The starting design is a 122-residue nanobody that sits against a helix and a neighboring strand in the ubiquitin-like domain of the Arabidopsis thaliana ubiquitin-like domain-containing CTD phosphatase. Every structure and binding outcome here is computed, and none is measured.

Target sequence: LTLTVKWNGKEYTVRICADDSVAELKRRICLLTTVLPKRQKLLYPKIGNKLSDDSLLLSSISFKPSLKMTMIGTVEDD

Starting nanobody: QVQLQESGGGLVQAGGSLRLSCAASGTTISGKATGWYRQAPGKERELVAGITINGRTLYADSVKGRFTISRDNAKNTVYLQMNSLKPEDTAVYYCAVFSVTGYHYYHSYDYWGQGTQVTVSS

The two are predicted to dock like this:
């Protein structure tokens, strides 16, 4: 599963398993951006608030190659 | 070709300590995100500890205060110091490195080790 995540004026192509949860997706994004999972809001077209449910498996979400996810969040200050 | 070699696993009694090492070859770990994952039989793989692209550390709640991730860029090696081990820490531990390349369109690549078994007896 390959997702495009927009954050801070940049686009990240993220590889992740469909068996992974939303929580794991947020951890992967955290590793790449330093935005803590608890500070992330993930937006994706036409799925409502499904990405706010950390326990949801990514296989249950209909991702499209032409659509992009947006992450809203800030790196925590020291 | 990129290879990650884990070492330091084994059998230990509850309350004990182990230090895992992950030596990287074929790539440098400096400037990349790294992490330790674990997977127990019948359970999902979970991130235990990580170092973000900007060098900050993060930990699963279940290991905070007991585990410490670190890296030595000169030796191209990532470490996981595991203290106060519990039977529920029993799992195969995998090292991972996440590389980001590109200009405005960032591509991430993930590299994984083959895993090292940690068994904590009660």
């Amino acid at each position: 599963l390959t997702l495009t995540v927009k954050w801070n004026g940049k686009e990240y192509t993220v590889r992740i398993c469909a068996d992974d949860s939303v929580a794991e997706l947020k951890r992967r994004i955290c590793l790449l951006t330093t935005v803590l999972p608890k500070r992330q809001k993930l937006l994706y077209p036409k799925i409502g608030n499904k990405l706010s449910d950390d326990s949801l498996l990514l296989s249950s979400i209909s991702f499209k190659p032409s659509l992009k996810m947006t992450m809203i969040g800030t790196v925590e200050d020291d | 070709q990129v290879q990650l070699q884990e070492s330091g696993g084994g059998l230990v009694q509850a309350g004990g300590s182990l230090r895992l090492s992950c030596a990287a070859s074929g790539t440098t770990i400096s400037g990349k995100a790294t992490g330790w994952y674990r997977q127990a039989p019948g359970k999902e793989r979970e991130l235990v500890a990580g170092i973000t692209i900007n060098g900050r550390t993060l930990y699963a709640d279940s290991v905070k205060g007991r585990f410490t991730i670190s890296r030595d860029n000169a030796k191209n090696t990532v470490y996981l110091q595991m203290n106060s081990l519990k039977p529920e820490d029993t799992a195969v531990y995998y090292c991972a490195v996440f590389s980001v390349t590109g200009y405005h369109y960032y591509h991430s690549y993930d590299y994984w080790g083959q895993g090292t078994q940690v068994t904590v007896s009660s």

Residues are numbered sequentially along each chain. Binder Ala33, Leu47, Thr52 and Phe98 gather around Leu31 of the target helix. CDR2 covers the end of that helix and target Thr34, while binder Arg56 forms a salt bridge with target Asp78. In CDR3, Tyr106 and Ser108 pair with the backbone of the target strand carrying Glu11 and Thr13.

## Mutant 1

What does p.His104Val do in CDR3? Predicted stability is about unchanged. Histidine only grazes target Lys10 and Glu11, and valine grazes Glu11, so there seems little to gain or lose. The starting design remains the baseline.

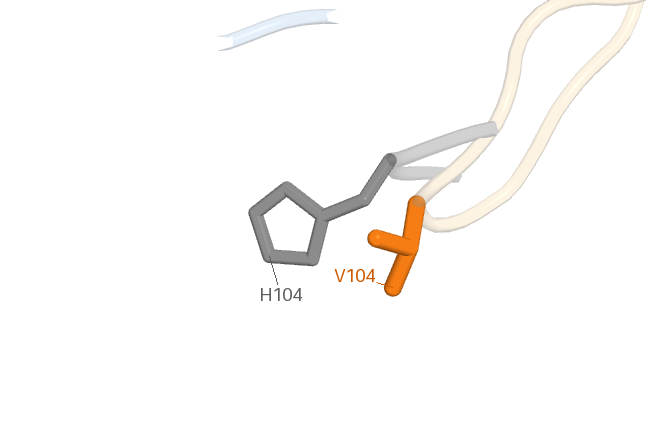
The p.His104Val site, old side chain gray and new orange, with no target residue (blue in other close-ups) near enough to draw. Only one of the repeated predictions is pictured each time, with dashes for its possible hydrogen bonds; the text follows the consensus of the predictions, so the two can differ.

## Mutant 2

Does removing a CDR3 ring with p.Tyr106Ala matter? The mutation is computed to be neutral and is not kept. Alanine loses target Lys10 but still touches Tyr12 and keeps the backbone hydrogen bonds to Glu11 and Thr13, suggesting that the ring is dispensable.

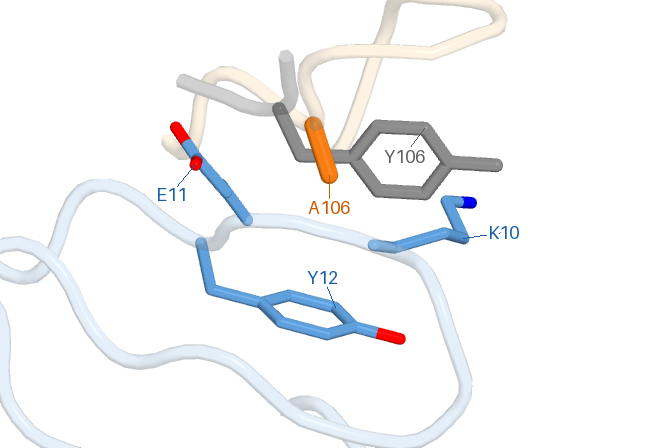
Binder p.Tyr106Ala beside target Lys10, Glu11 and Tyr12.

## Mutant 3

How does p.Thr52Gln fare in CDR2? It is predicted to destabilize the complex greatly. Threonine nestles against target Cys30, Leu31 and Thr34, hydrogen-bonding to the last. The mutant cannot be placed reliably, perhaps because glutamine is too long for this niche.

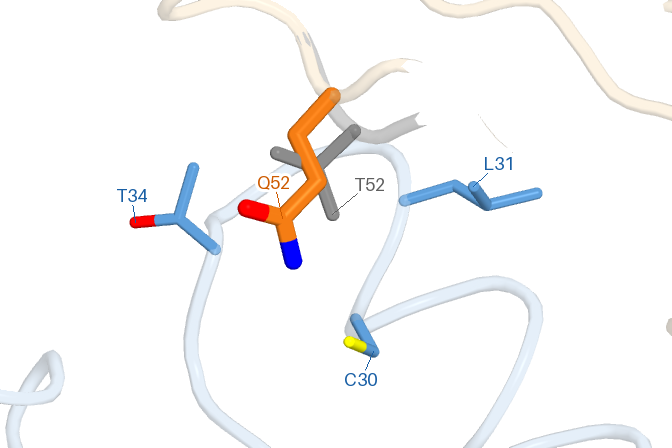
Binder p.Thr52Gln with target Cys30, Leu31 and Thr34.

## Mutant 4

What follows from p.Ile53Trp + p.Arg56His in CDR2? The pair is computed to be unfavorable. In the baseline, Ile53 meets target Leu32 and Thr33, and Arg56 reaches target Glu76 and Asp78. The new contacts are uncertain. Tryptophan may crowd the helix and histidine may forfeit the salt bridge, but neither can be blamed alone.

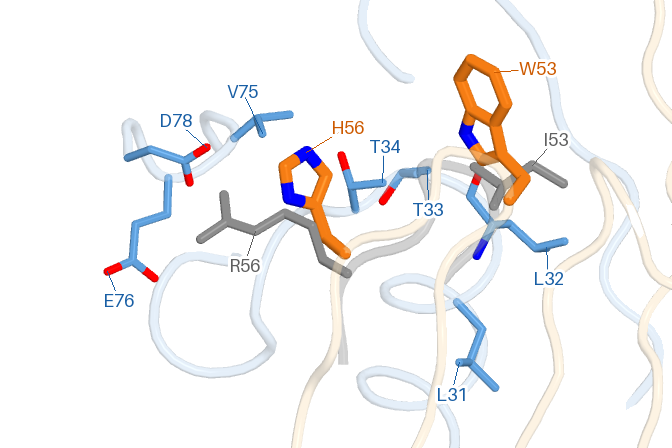
Binder p.Ile53Trp + p.Arg56His with target Leu31 through Thr34, Val75, Glu76 and Asp78.

## Mutant 5

What if p.Tyr106Gly removes that CDR3 side chain entirely? Computed stability hardly moves, and the baseline stands. Glycine retains only a backbone hydrogen bond to target Thr13, and binder Ser108 loses its backbone pairing. New contacts, from binder Tyr103 to target Lys10 and binder Arg45 to target Asp20, may compensate.

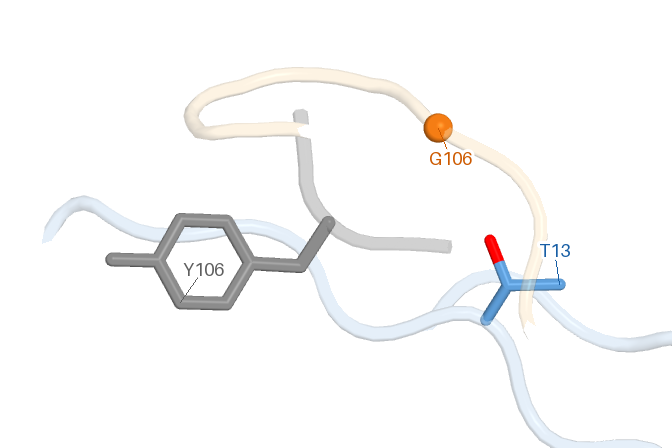
Binder p.Tyr106Gly near target Thr13, with the old binder laid onto the new pose.

## Mutant 6

What does a negative charge in CDR3, from p.Phe98Asp, do? It is computed to be strongly unfavorable. Phenylalanine lies against target Arg28 and Leu31. Although aspartate could in principle pair with the arginine, no dependable arrangement emerges, plausibly because a short, charged group cannot cover that surface.

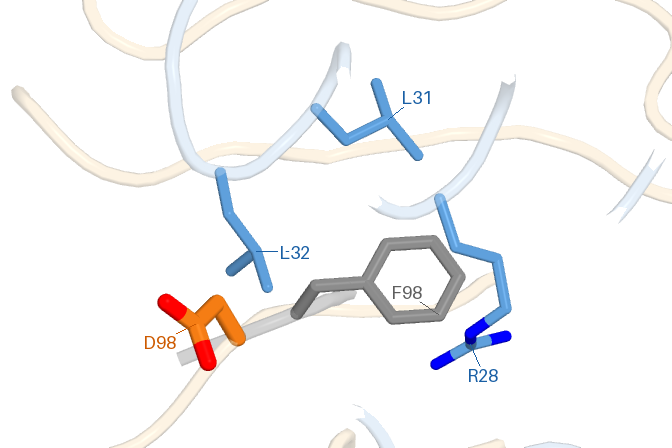
Binder p.Phe98Asp with target Arg28, Leu31 and Leu32.

## Mutant 7

How does CDR2 respond to p.Gly50Asp? A large destabilization is predicted. Glycine only brushes target Leu31, yet with aspartate the binder finds no convincing placement. The absence of a side chain probably leaves room for the helix.

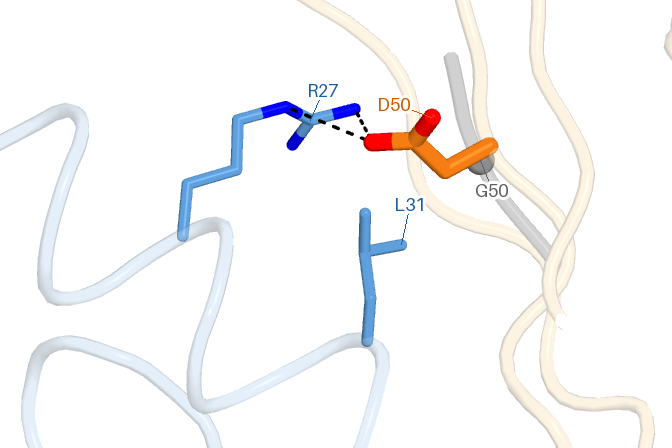
Binder p.Gly50Asp facing target Arg27 and Leu31.

## Mutant 8

What is the effect of p.Ser108Val in CDR3? It is predicted to stabilize the complex and joins the baseline. Serine's side-chain hydrogen bond to target Thr13 goes, but the backbone pairing and Leu32 contact stay, and valine adds contact with target Tyr12, Thr13 and Val14. Nonpolar filling between strand and helix likely outweighs the losses, which include binder Tyr37's hydrogen bond to target Glu24.

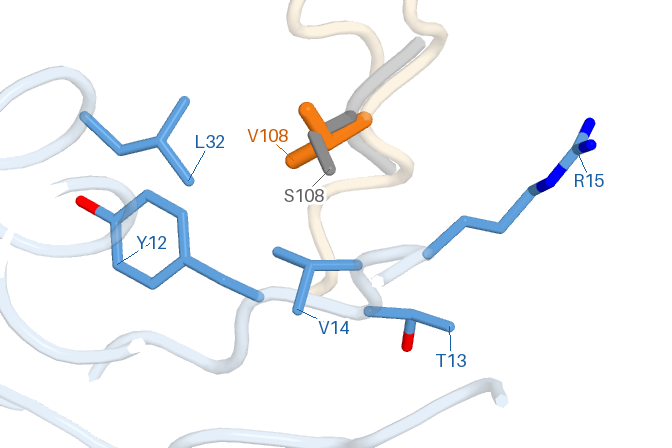
Binder p.Ser108Val with target Tyr12 through Arg15 and Leu32.

## Mutant 9

What happens with p.Ala33Pro in CDR1? The mutation is computed to be favorable and is carried forward. Alanine touches target Leu31, whereas proline also reaches Leu32. Its ring probably covers this hydrophobic patch more fully, although binder Val108 loses side-chain contact with target Thr13.

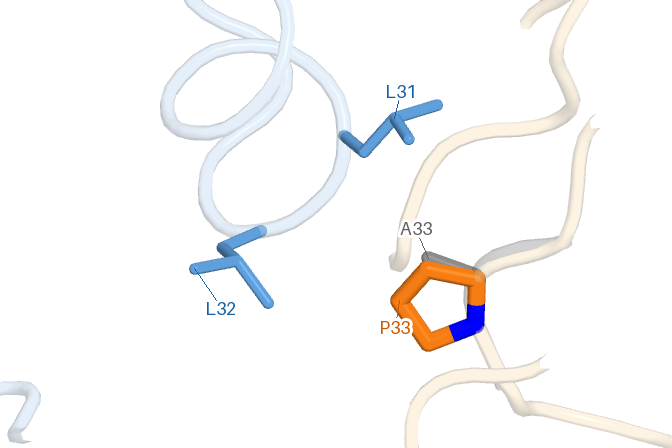
Binder p.Ala33Pro beside target Leu31 and Leu32.

## Mutant 10

How does p.Asn54Ile + p.Tyr106Leu, spanning CDR2 and CDR3, compare? Together they are predicted to stabilize the complex, and both enter the baseline. Ile54 stays against target Thr34 without asparagine's hydrogen bonds, Leu106 preserves tyrosine's strand contacts, and binder Val108 again rests on target Thr13. These contacts do not clearly explain the gain, and neither mutation earns sole credit.

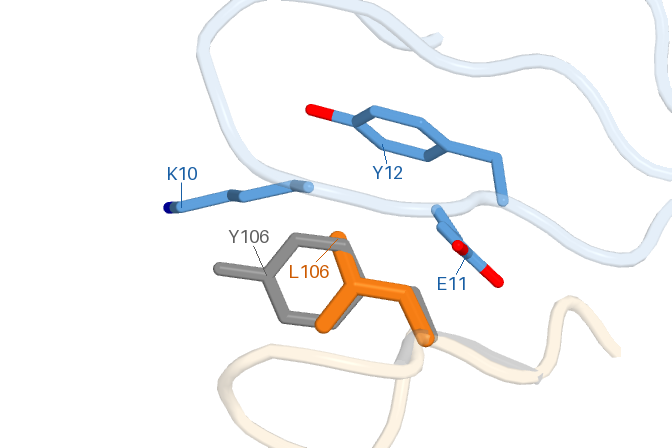
Binder p.Tyr106Leu with target Lys10, Glu11 and Tyr12.

## Mutant 11

What comes of placing a ring in CDR2 with p.Thr52Tyr? The computed effect is highly unfavorable. Threonine's fit against target Cys30, Leu31 and Thr34 gives way to an uncertain placement. As with glutamine, excess size is a likely cause.

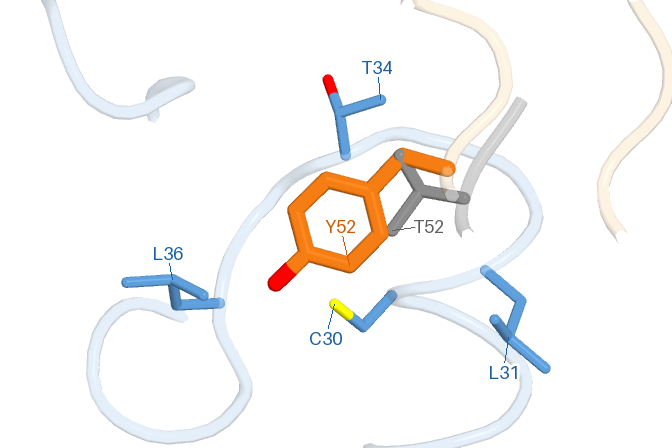
Binder p.Thr52Tyr with target Cys30, Leu31, Thr34 and Leu36.

## Mutant 12

Does p.Thr34Leu + p.Tyr109Leu, in CDR1 and CDR3, shift anything? The prediction is essentially unchanged, so neither is kept. Binder position 34 only skims target Leu31 with either residue, and binder position 109 has no consistent partner on the target.

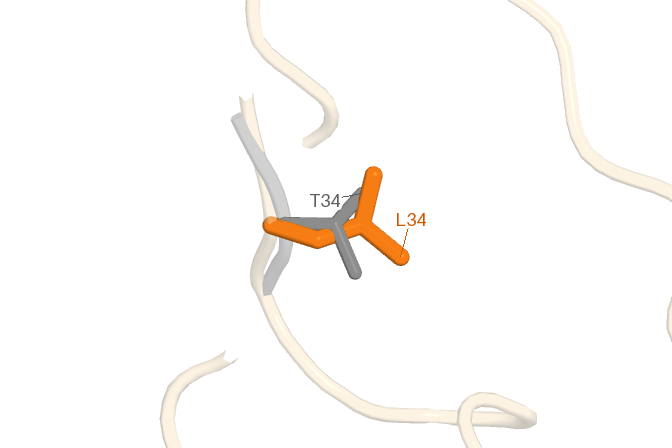
Binder p.Thr34Leu, with no target residue close enough to draw.

## Mutant 13

What does restoring CDR2 polarity with p.Ile54Ser do? It is computed to be neutral, and isoleucine stays. Serine keeps the contact with target Thr34 and adds a hydrogen bond, which apparently brings little net benefit, perhaps because water competes for it.

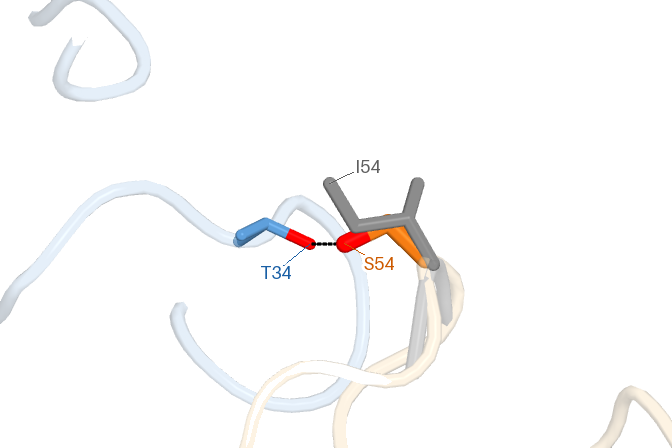
Binder p.Ile54Ser beside target Thr34.

## Mutant 14

How does the CDR2 isomer swap p.Ile53Leu turn out? It is predicted to destabilize the complex. Leucine keeps the backbone bond to target Leu31 and the contact with Leu32 but loses Thr33, while binder Thr52 loses target Cys30. Where the side chain branches seems to matter.

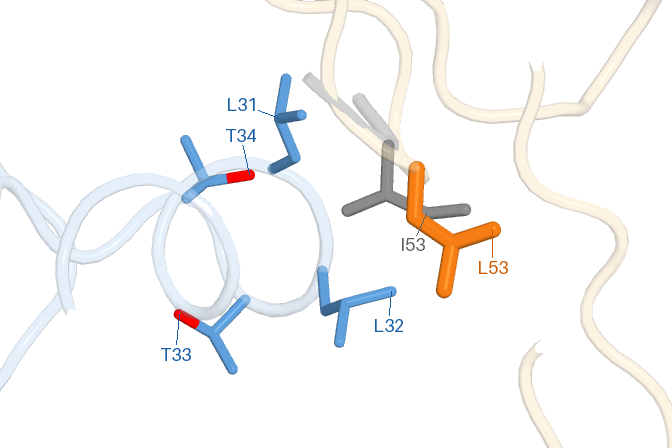
Binder p.Ile53Leu with target Leu31 through Thr34.

## Mutant 15

What about a nonpolar addition to CDR2, p.Gly50Leu? Severe destabilization is predicted. Glycine's light touch on target Leu31 is replaced by no trustworthy arrangement. Since aspartate fares similarly, lack of space is a better explanation than charge.

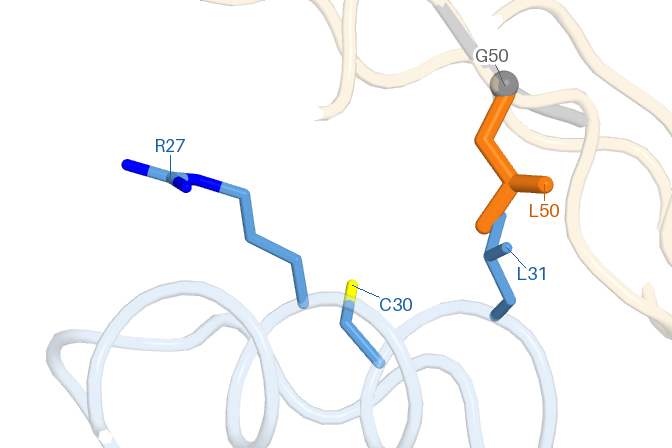
Binder p.Gly50Leu laid onto the earlier design's pose, with target Arg27, Cys30 and Leu31.

## Mutant 16

What does the extra hydroxyl of p.Phe98Tyr do in CDR3? It is computed to be unfavorable. Tyrosine keeps the contacts with target Arg28 and Leu31 and hydrogen-bonds to Arg28. However, binder Tyr37 loses its own bond to that arginine, and binder Leu47 its backbone bond to target Glu24, suggesting a poor trade.

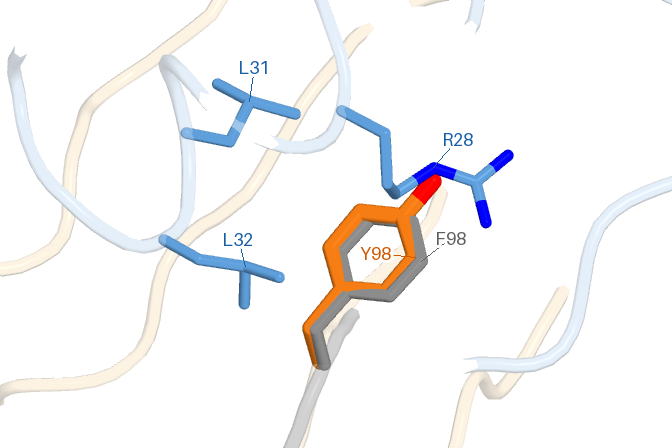
Binder p.Phe98Tyr with target Arg28, Leu31 and Leu32.

## Mutant 17

How does p.Phe98Gln behave at the same site? Glutamine is predicted to destabilize the complex. It touches target Leu32 instead of Arg28 and Leu31. Binder Asp110 gains a salt bridge with target Arg28, which apparently cannot replace the ring's coverage.

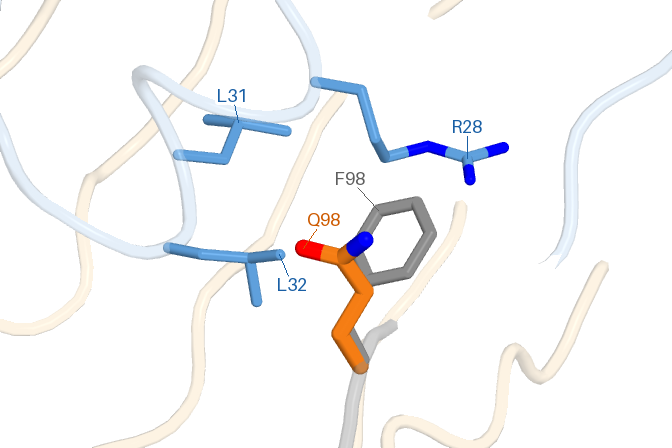
Binder p.Phe98Gln with target Arg28, Leu31 and Leu32.

## Mutant 18

What does one more carbon in CDR3, from p.Val108Ile, bring? The mutation is computed to be strongly unfavorable. Isoleucine keeps valine's contacts with target Thr13, Val14 and Leu32, while target Glu24 trades a hydrogen bond with binder Leu47 for one with binder Tyr37. Crowding is possible, but the contacts do not explain so large a loss.

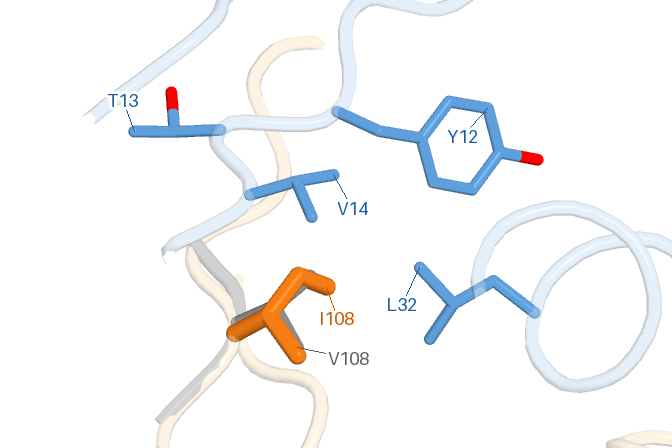
Binder p.Val108Ile with target Tyr12, Thr13, Val14 and Leu32.

## The resulting design

The best design carries p.Ala33Pro + p.Asn54Ile + p.Tyr106Leu + p.Ser108Val. It is predicted to form a far more stable complex than the starting design, with a confidently modelled interface.

Final nanobody: QVQLQESGGGLVQAGGSLRLSCAASGTTISGKPTGWYRQAPGKERELVAGITIIGRTLYADSVKGRFTISRDNAKNTVYLQMNSLKPEDTAVYYCAVFSVTGYHYLHVYDYWGQGTQVTVSS

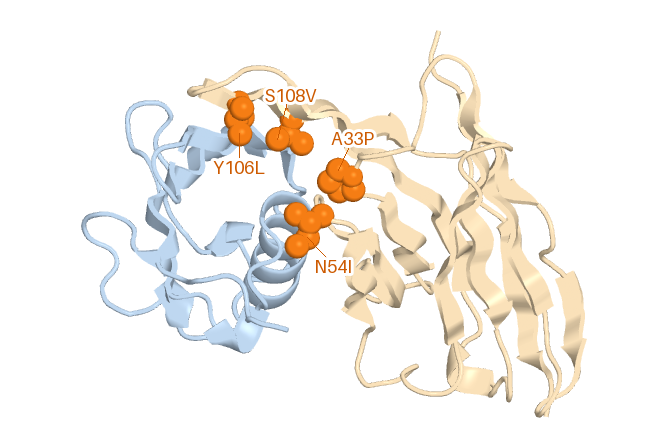
The whole final complex, target pale blue and binder pale orange, with side chains that differ from the start as orange spheres.

The predictions favor a closely fitted, largely nonpolar surface around target Leu31 and Leu32. On the binder, that means proline at 33, phenylalanine at 98, isoleucine at 53, and valine at 108 to span the gap to target Val14. Beside the helix, they favor keeping Gly50 and the compact, hydrogen-bonding Thr52.

The favored design also retains the CDR3 backbone pairing with the target strand and the salt bridge from binder Arg56 to target Asp78, though neither is shown to be essential. Binder positions 54, 104 and 106 appear tolerant, as do 34 and 109 when changed together. The changes to avoid, by these predictions, are added bulk at binder positions 50 and 52, leucine at 53, more polar residues at 98, and isoleucine at 108. An extra hydrogen bond or salt bridge is not by itself expected to strengthen binding.